User: The target is a BON domain-containing protein from Nitrospirillum amazonense: MPRLPEVPLAFVVSAALRRHSLLSLQWLSVSGTGSEVTLRGRVDNWPLRTLAEHIAWAVPGVARVHNLVDVEP

The starting antibody Fv, with its heavy (HC) and light (LC) chains each numbered sequentially, is: VH: QVQLVQSGAEVKKPGASVKVSCKASGYTSTLGIMHWVRQAPGQGLEWMGYIYPLSGRPEYNQKFKDRVTMTRDTSTSTVYMELSSLRSEDTAVYYCARYNFLDGESFYWGQGTLVTVSS VL: DVVMTQSPLSLPVTLGQPASISCRSSQSLLDSNGNSYLHWFQQRPGQSPRRLIYKGSNRASGVPDRFSGSGSGTDFTLKISRVEAEDVGVYYCSQFNQAPLTFGGGTKVEIK

Folding the sequences together gives this model.
Amino acid sequence: MPRLPEVPLAFVVSAALRRHSLLSLQWLSVSGTGSEVTLRGRVDNWPLRTLAEHIAWAVPGVARVHNLVDVEP
Amino acid sequence: QVQLVQSGAEVKKPGASVKVSCKASGYTSTLGIMHWVRQAPGQGLEWMGYIYPLSGRPEYNQKFKDRVTMTRDTSTSTVYMELSSLRSEDTAVYYCARYNFLDGESFYWGQGTLVTVSS
Amino acid sequence: DVVMTQSPLSLPVTLGQPASISCRSSQSLLDSNGNSYLHWFQQRPGQSPRRLIYKGSNRASGVPDRFSGSGSGTDFTLKISRVEAEDVGVYYCSQFNQAPLTFGGGTKVEIK
Repeated sequence: MPRLPEVPLAFVVSAALRRHSLLSLQWLSVSGTGSEVTLRGRVDNWPLRTLAEHIAWAVPGVARVHNLVDVEP
Repeated sequence: QVQLVQSGAEVKKPGASVKVSCKASGYTSTLGIMHWVRQAPGQGLEWMGYIYPLSGRPEYNQKFKDRVTMTRDTSTSTVYMELSSLRSEDTAVYYCARYNFLDGESFYWGQGTLVTVSS
Repeated sequence: DVVMTQSPLSLPVTLGQPASISCRSSQSLLDSNGNSYLHWFQQRPGQSPRRLIYKGSNRASGVPDRFSGSGSGTDFTLKISRVEAEDVGVYYCSQFNQAPLTFGGGTKVEIK
């Protein structure tokens, strides 16, 4: 019984960030291995940086988030 | 509907440390940020930093980074703020405040903890 | 750091009259989504602060409609349409746009 290949959590997190309306104008990228993801990029302000981390933590299977996103108004 | 209950008032001598606790109850979401804000007698509000309880990772106001430590205990829904090398100007009411990410719609403050630093 | 400047420092008001408090930031708080992360807090005597207005103009849950906020970018105003006795206290604006998060110096509202 074949299954679809597992999608790395970084891709799932990246997709979730891209779908969020408040983050659509922000430059964000996601990397990582296993259950650990790292967020990088630039956002306008502190609330958007914390929103990105919140979305990453909400993805099932994520056990650690490293938020390296810069705030650049 | 969220309550933040802080530990009781403390009297400390200069050079000592203080650790204030803030326990969350009635919380309907595990997502949020716990800020620490202090208010010296008759003065305004000063942000000290925050901790993100899911990661346990704090971010500090640079003014305090060498003297403040914020930690959490997920099993008791409690966060802590420890301020070391106390001086008389650290006399203040210390507040925890929880910010909900849902567009900033809820923002709850603890009752405050008076820390008095005197010789 | 973003400096938040409030005026007036003290605001004696007659019961039932309007009150207006100004807050100015040293940098624009406007983001690319059109939000300004400017909040207004009320601190009644002997109490913890509570939030009245978030993101410039949105009234927090349970806040009476006599409180309104306006402004965007750098200039913000809190208005109380008819001051009541329970409105006595100190009002703070705060920016949550950039760390360190900063507060205005406060405006003390009192009944004259």

All structures and binding effects here are predicted by computation rather than measured.

In the first round, do LC S32R and LC Y37W hurt binding?

Model: No, predicted binding is essentially unchanged. LC Ser32 hydrogen-bonds to target Gln26 and Asp44, whereas arginine lies against both and forms a salt bridge with Asp44. At LC 37, tryptophan keeps tyrosine's contact with target Pro47 but trades Asn45 for Leu22 and Leu48. Gains and losses may cancel. The starting design remains the parent, the best design so far.

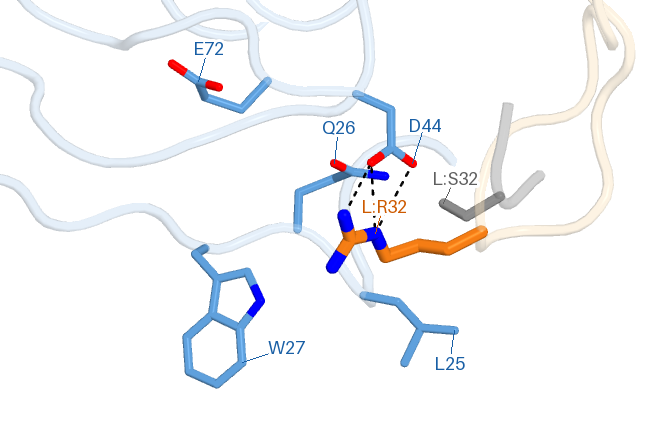
LC S32R is shown near target Leu25, Gln26 and Asp44, with the old side chain gray, the new one orange and target residues blue. In every panel, a dashed line is a polar contact in that particular model; the text goes by what most predictions agree on, which may be fewer bonds.

User: Tag the HC Y50Q plus HC Y52L variant as better, worse or a tie.

Model: Better, by prediction. HC Tyr50 rests against target Trp46; glutamine keeps that contact and adds hydrogen bonds to Trp46 and Thr50. At HC 52, leucine retains tyrosine's contact with target Glu53 but gives up Trp57. The amide's new bonds are a plausible reason for the gain, though neither mutation is tested alone. Both enter the parent.

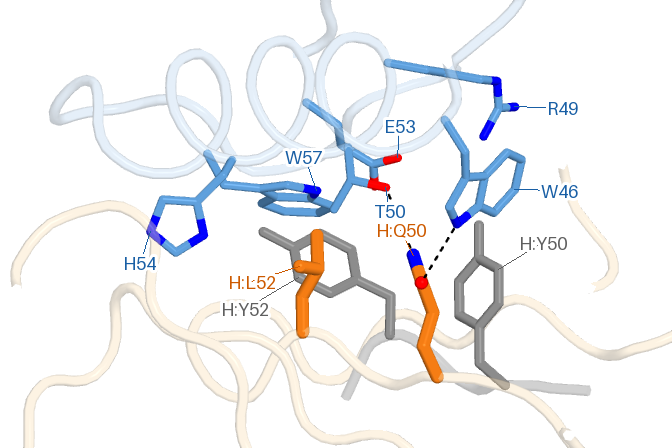
HC Y50Q and Y52L are shown with target Trp46, Thr50, Glu53 and Trp57.

User: Is the variant with HC L31I and HC F101D a poorer binder than the parent?

Model: Yes, it is modelled as a poorer binder. HC Phe101 covers target Pro47 and Leu51, while aspartate finds no lasting partner, probably because a charge suits this nonpolar patch badly. HC 31 exchanges packing against target His54 for a backbone hydrogen bond to it. The parent stays.

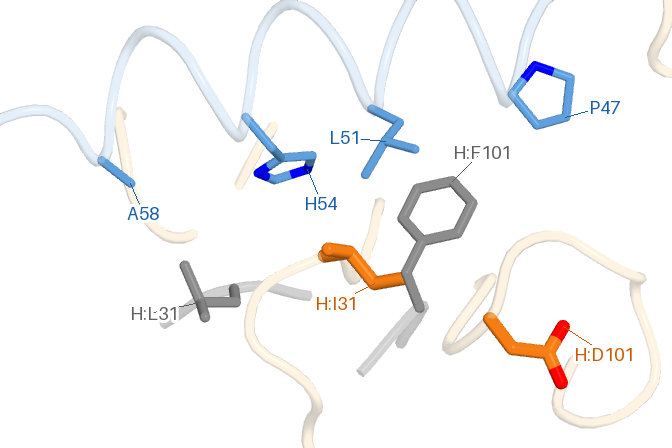
HC L31I and F101D are shown with target Pro47, Leu51 and His54.

User: Rate LC D31L with LC F96P as positive, negative or null for affinity.

Model: Negative, most likely, going by the prediction. Leucine removes a negative charge beside target Asp44 but sacrifices LC Asp31's hydrogen bond to Asn45. Neighboring LC Ser32 and Asn33 also lose hydrogen bonds, to target Gln26 and Leu22, which may outweigh the relief. LC 96 only grazes target Trp46 and Pro47 either way. Neither mutation is kept.

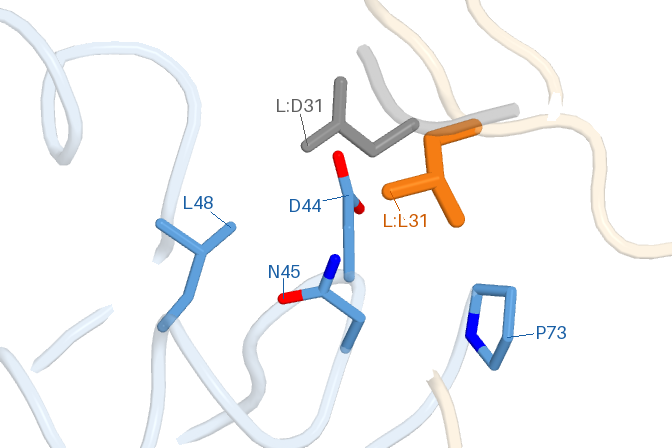
LC D31L is shown with target Asp44, Asn45 and Pro73.

User: Any binding penalty from HC T30Y and HC S55L?

Model: Yes, a large predicted penalty. In the parent, HC Thr30 brushes target His54 and HC Ser55 sits against Trp57. The variant cannot be placed reliably on the target, so crowding by the larger side chains is only a guess. The parent stands.

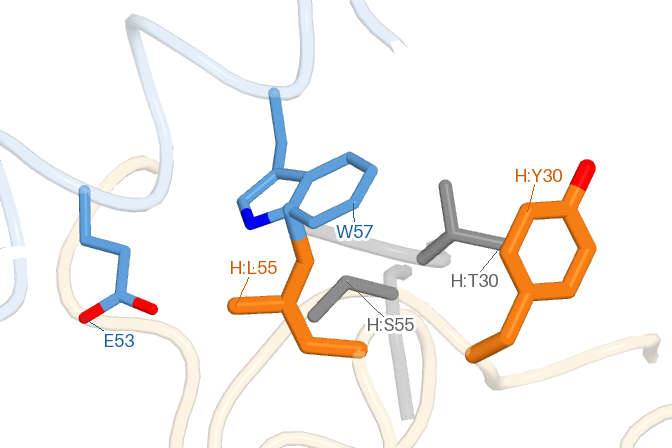
HC T30Y and S55L are shown with target Glu53 and Trp57.

User: Say whether HC T30I with HC S55V hurts or helps binding.

Model: It hurts, as modelled. Isoleucine at HC 30 makes no stable contact. Valine at HC 55 meets target Trp57 as serine does, but adjacent HC Leu54 loses its hold on Trp57 and Ala58, suggesting that the loop sits less well against the helix. Both mutations are dropped.

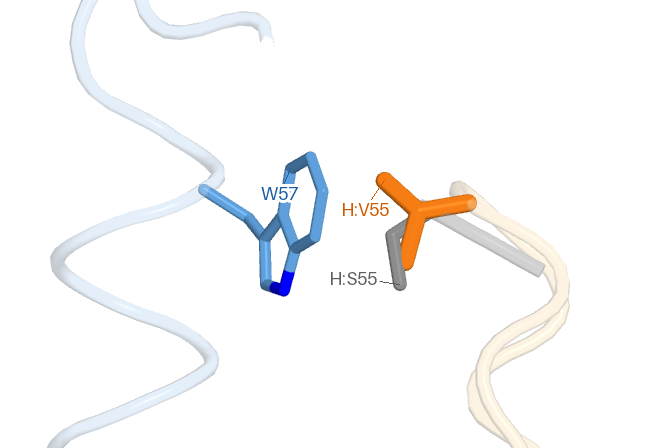
HC S55V is shown beside target Trp57.

User: Do HC I33L and LC Y37R hurt binding?

Model: Yes, they hurt predicted binding. HC 33 touches target Thr50 with either side chain. LC Tyr37 lies against target Asn45 and Pro47, whereas arginine hardly reaches Asn45, and HC Phe101 also loses Pro47. Removing the ring may be the cost, although other residues pick up contact with that proline. The parent is unchanged.

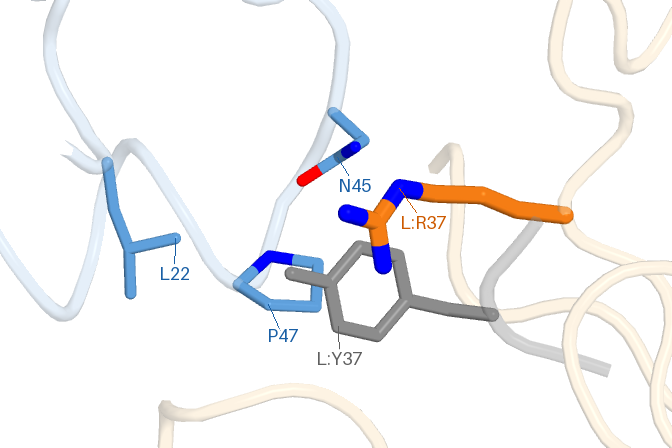
LC Y37R is shown with target Leu22, Asn45 and Pro47.

User: Better, worse or a tie for HC L52M with LC N97Y?

Model: Worse by far, in the prediction. Methionine extends HC 52's reach from target Glu53 to His54 and Trp57. Tyrosine at LC 97 keeps the backbone hydrogen bond with target Trp46 and adds contacts with Asp44 and Pro73. LC Asn33 stops packing against target Leu22, but the contacts do not explain so large a drop. Neither mutation is retained.

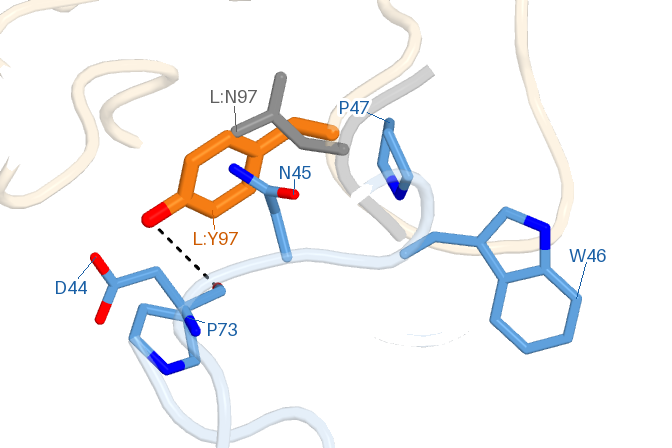
LC N97Y is shown with target Asp44, Asn45, Trp46 and Pro73.

User: Do HC R57Q and LC N97D make a poorer binder than the parent?

Model: Yes, a poorer binder is expected. HC Arg57 forms a salt bridge with target Glu53, which glutamine scarcely contacts. Aspartate at LC 97 keeps the backbone bond to target Trp46 and hydrogen-bonds to Asn45 instead of packing against it. The lost bridge or the added negative charge could be responsible. The parent carries on.

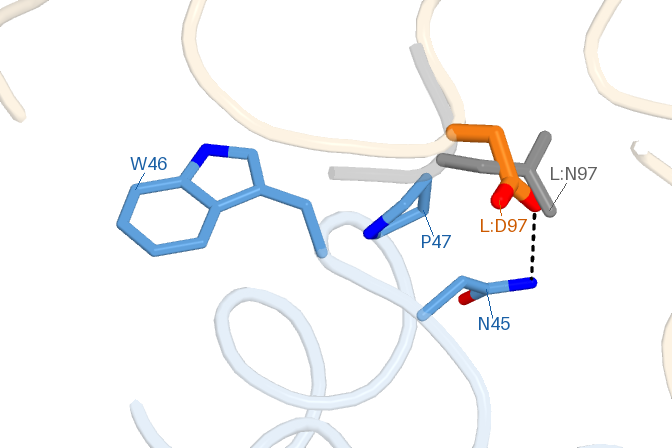
LC N97D is shown with target Asn45, Trp46 and Pro47.

User: Is HC E59D with HC F101L positive, negative or null for affinity?

Model: Most likely null, as computed. The shorter acid at HC 59 preserves the salt bridge to target Arg49 and the contact with Trp46. Leucine at HC 101 still covers target Pro47 and Leu51 and adds Leu22, so a nonpolar side chain seems sufficient there without a ring. The tie leaves the parent in place.

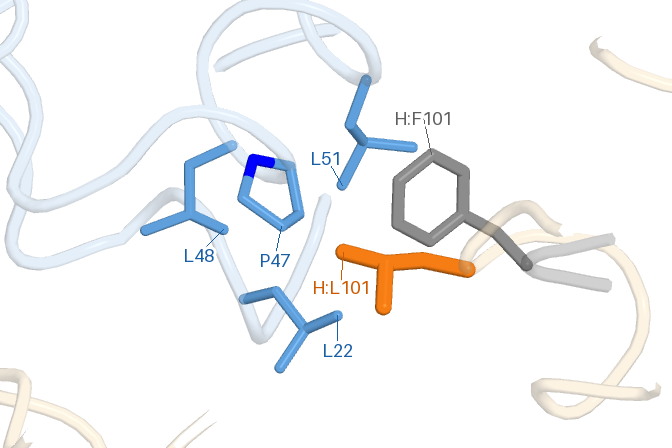
HC F101L is shown with target Leu22, Pro47 and Leu51.

User: Any penalty from LC N97F and LC A99Y?

Model: Yes, a large one in predicted binding. Phenylalanine at LC 97 still touches target Asn45, but the backbone bond to Trp46 is gone. Tyrosine at LC 99 keeps alanine's contact with target Trp46 and hydrogen-bonds to Thr50, while HC Gln50 loses its bonds to both. The bulky ring may be displacing that glutamine. Both mutations are discarded.

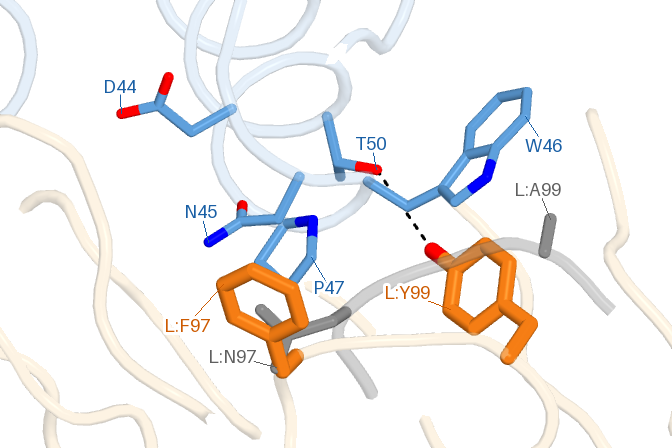
LC N97F and A99Y are shown with target Asn45, Trp46 and Thr50.

User: Say whether LC S32R with LC N33R hurts or helps.

Model: It helps predicted binding. Compared with serine, LC Arg32 adds a salt bridge to target Asp44 and hydrogen bonds to the backbones of Leu25 and Arg42. LC 33 leaves target Leu22 to bond with Ser24 and lie against Leu25. Long, positive hydrogen-bond donors appear to suit this patch. Since S32R only ties when paired with LC Y37W, its companion matters. Both arginines join the parent.

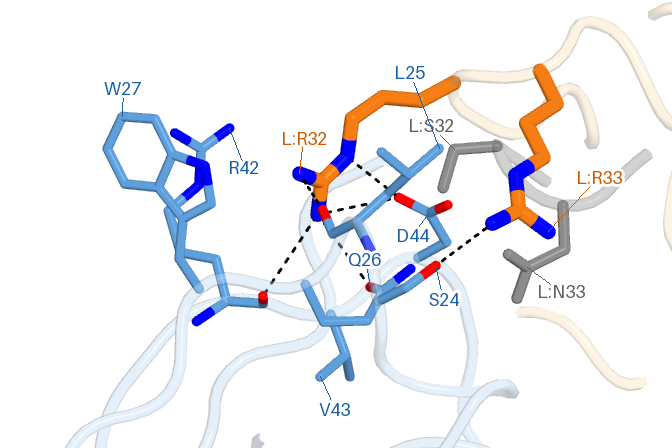
LC S32R and N33R are shown with target Ser24, Leu25, Arg42 and Asp44.

User: Do HC E59W and LC L30M hurt binding?

Model: Yes, they hurt modelled binding badly. Tryptophan at HC 59 still meets target Trp46 but cannot replace glutamate's salt bridge to Arg49, and HC Arg57 stops packing against Glu53. LC 30 only skims target Pro73 before and after, so the lost charge pair is the likelier cause. The parent holds.

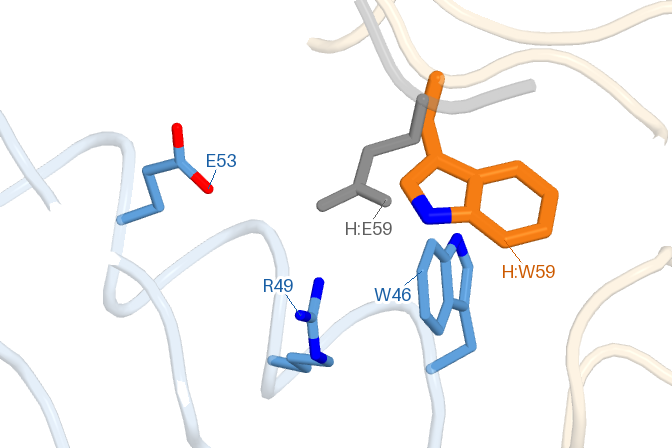
HC E59W is shown with target Trp46, Arg49 and Glu53.

User: Tag HC L31E plus HC S55G as better, worse or a tie.

Model: Worse, according to the prediction. HC Leu31 leans on target His54, while glutamate has no consistent contact. Glycine at HC 55 gives up most of serine's contact with target Trp57, and HC Leu54 loses that ring too. Uncovering the tryptophan plausibly contributes. Neither mutation goes forward.

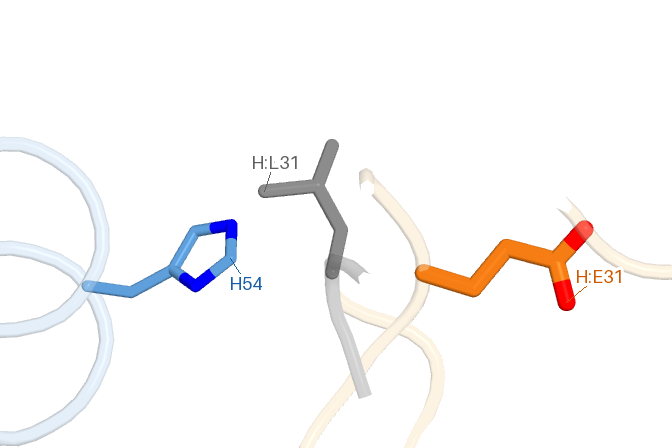
HC L31E is shown beside target His54.

User: Is the HC L31A and HC I33V variant a poorer binder than the parent?

Model: No, it is predicted to be a better binder. Alanine at HC 31 retains little of leucine's contact with target His54, and valine at HC 33 meets Thr50 as isoleucine does. The contacts do not explain the gain, though smaller side chains might let the loop settle more easily. Both pass into the parent.

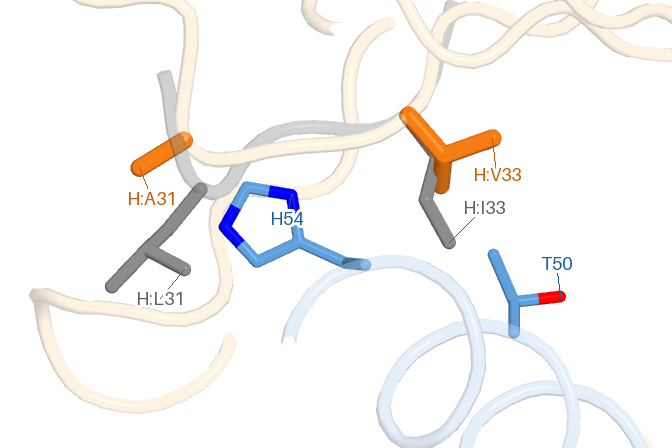
HC L31A and I33V are shown with target Thr50 and His54.

User: Rate HC R57S with LC N97L as positive, negative or null for affinity.

Model: Null is the likeliest reading of the prediction. Serine at HC 57 replaces the salt bridge to target Glu53 with a hydrogen bond and removes a positive charge near Arg49, perhaps an even trade. Leucine at LC 97 keeps the backbone bond to target Trp46 and adds packing against Asn45 and Pro73, while LC Arg32 and Arg33 each lose a hydrogen bond. The parent stays.

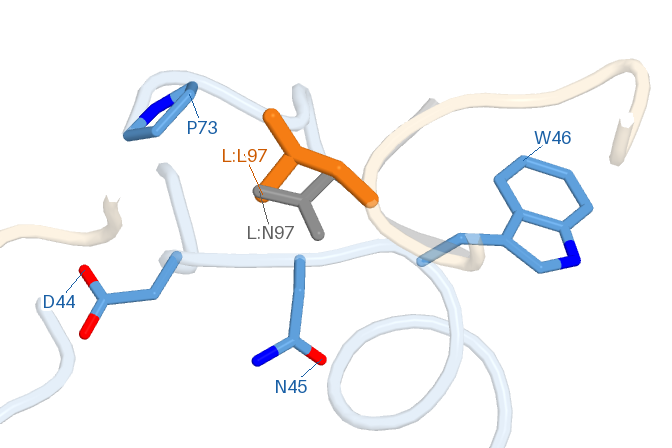
LC N97L is shown with target Asn45, Trp46 and Pro73.

User: Which design is best overall?

Model: The one carrying HC L31A, I33V, Y50Q and Y52L with LC S32R and N33R. It is predicted to bind far better than the start, with a confidently modelled interface. Its sequence is: VH: QVQLVQSGAEVKKPGASVKVSCKASGYTSTAGVMHWVRQAPGQGLEWMGQILPLSGRPEYNQKFKDRVTMTRDTSTSTVYMELSSLRSEDTAVYYCARYNFLDGESFYWGQGTLVTVSS VL: DVVMTQSPLSLPVTLGQPASISCRSSQSLLDRRGNSYLHWFQQRPGQSPRRLIYKGSNRASGVPDRFSGSGSGTDFTLKISRVEAEDVGVYYCSQFNQAPLTFGGGTKVEIK

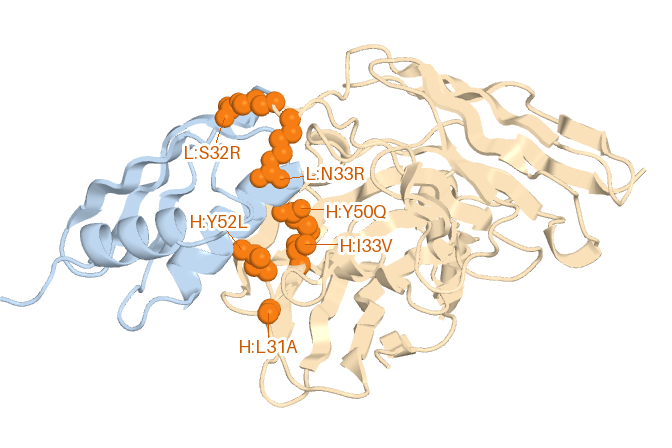
The whole final complex is shown with the target pale blue, the binder pale orange and side chains that differ from the start as orange spheres.

User: What does this target want from a binder?

Model: Every round pairs mutations, so preferences at single positions are inferences. Around target Trp46 and Thr50, the predictions favor a hydrogen-bonding glutamine at HC 50, nonpolar packing from HC Val33, LC Ala99 and LC Leu101, and backbone bonds from LC 96 and 97.

Along the helix, they favor an acid at HC 59 for target Arg49, arginine or serine at HC 57 for Glu53, and phenylalanine or leucine at HC 101 for Leu51. Near target His54 and Trp57, they favor a small HC 31, leucines at HC 52 and 54, and serine at HC 55. Arginines at LC 32 and 33 suit target Asp44 and the Ser24 loop.

The predictions argue against acids at HC 31 or 101, removing the acid at HC 59 or LC 31, arginine at LC 37, replacing HC Ser55, and aromatic rings at LC 97 or 99, even when those rings add contacts.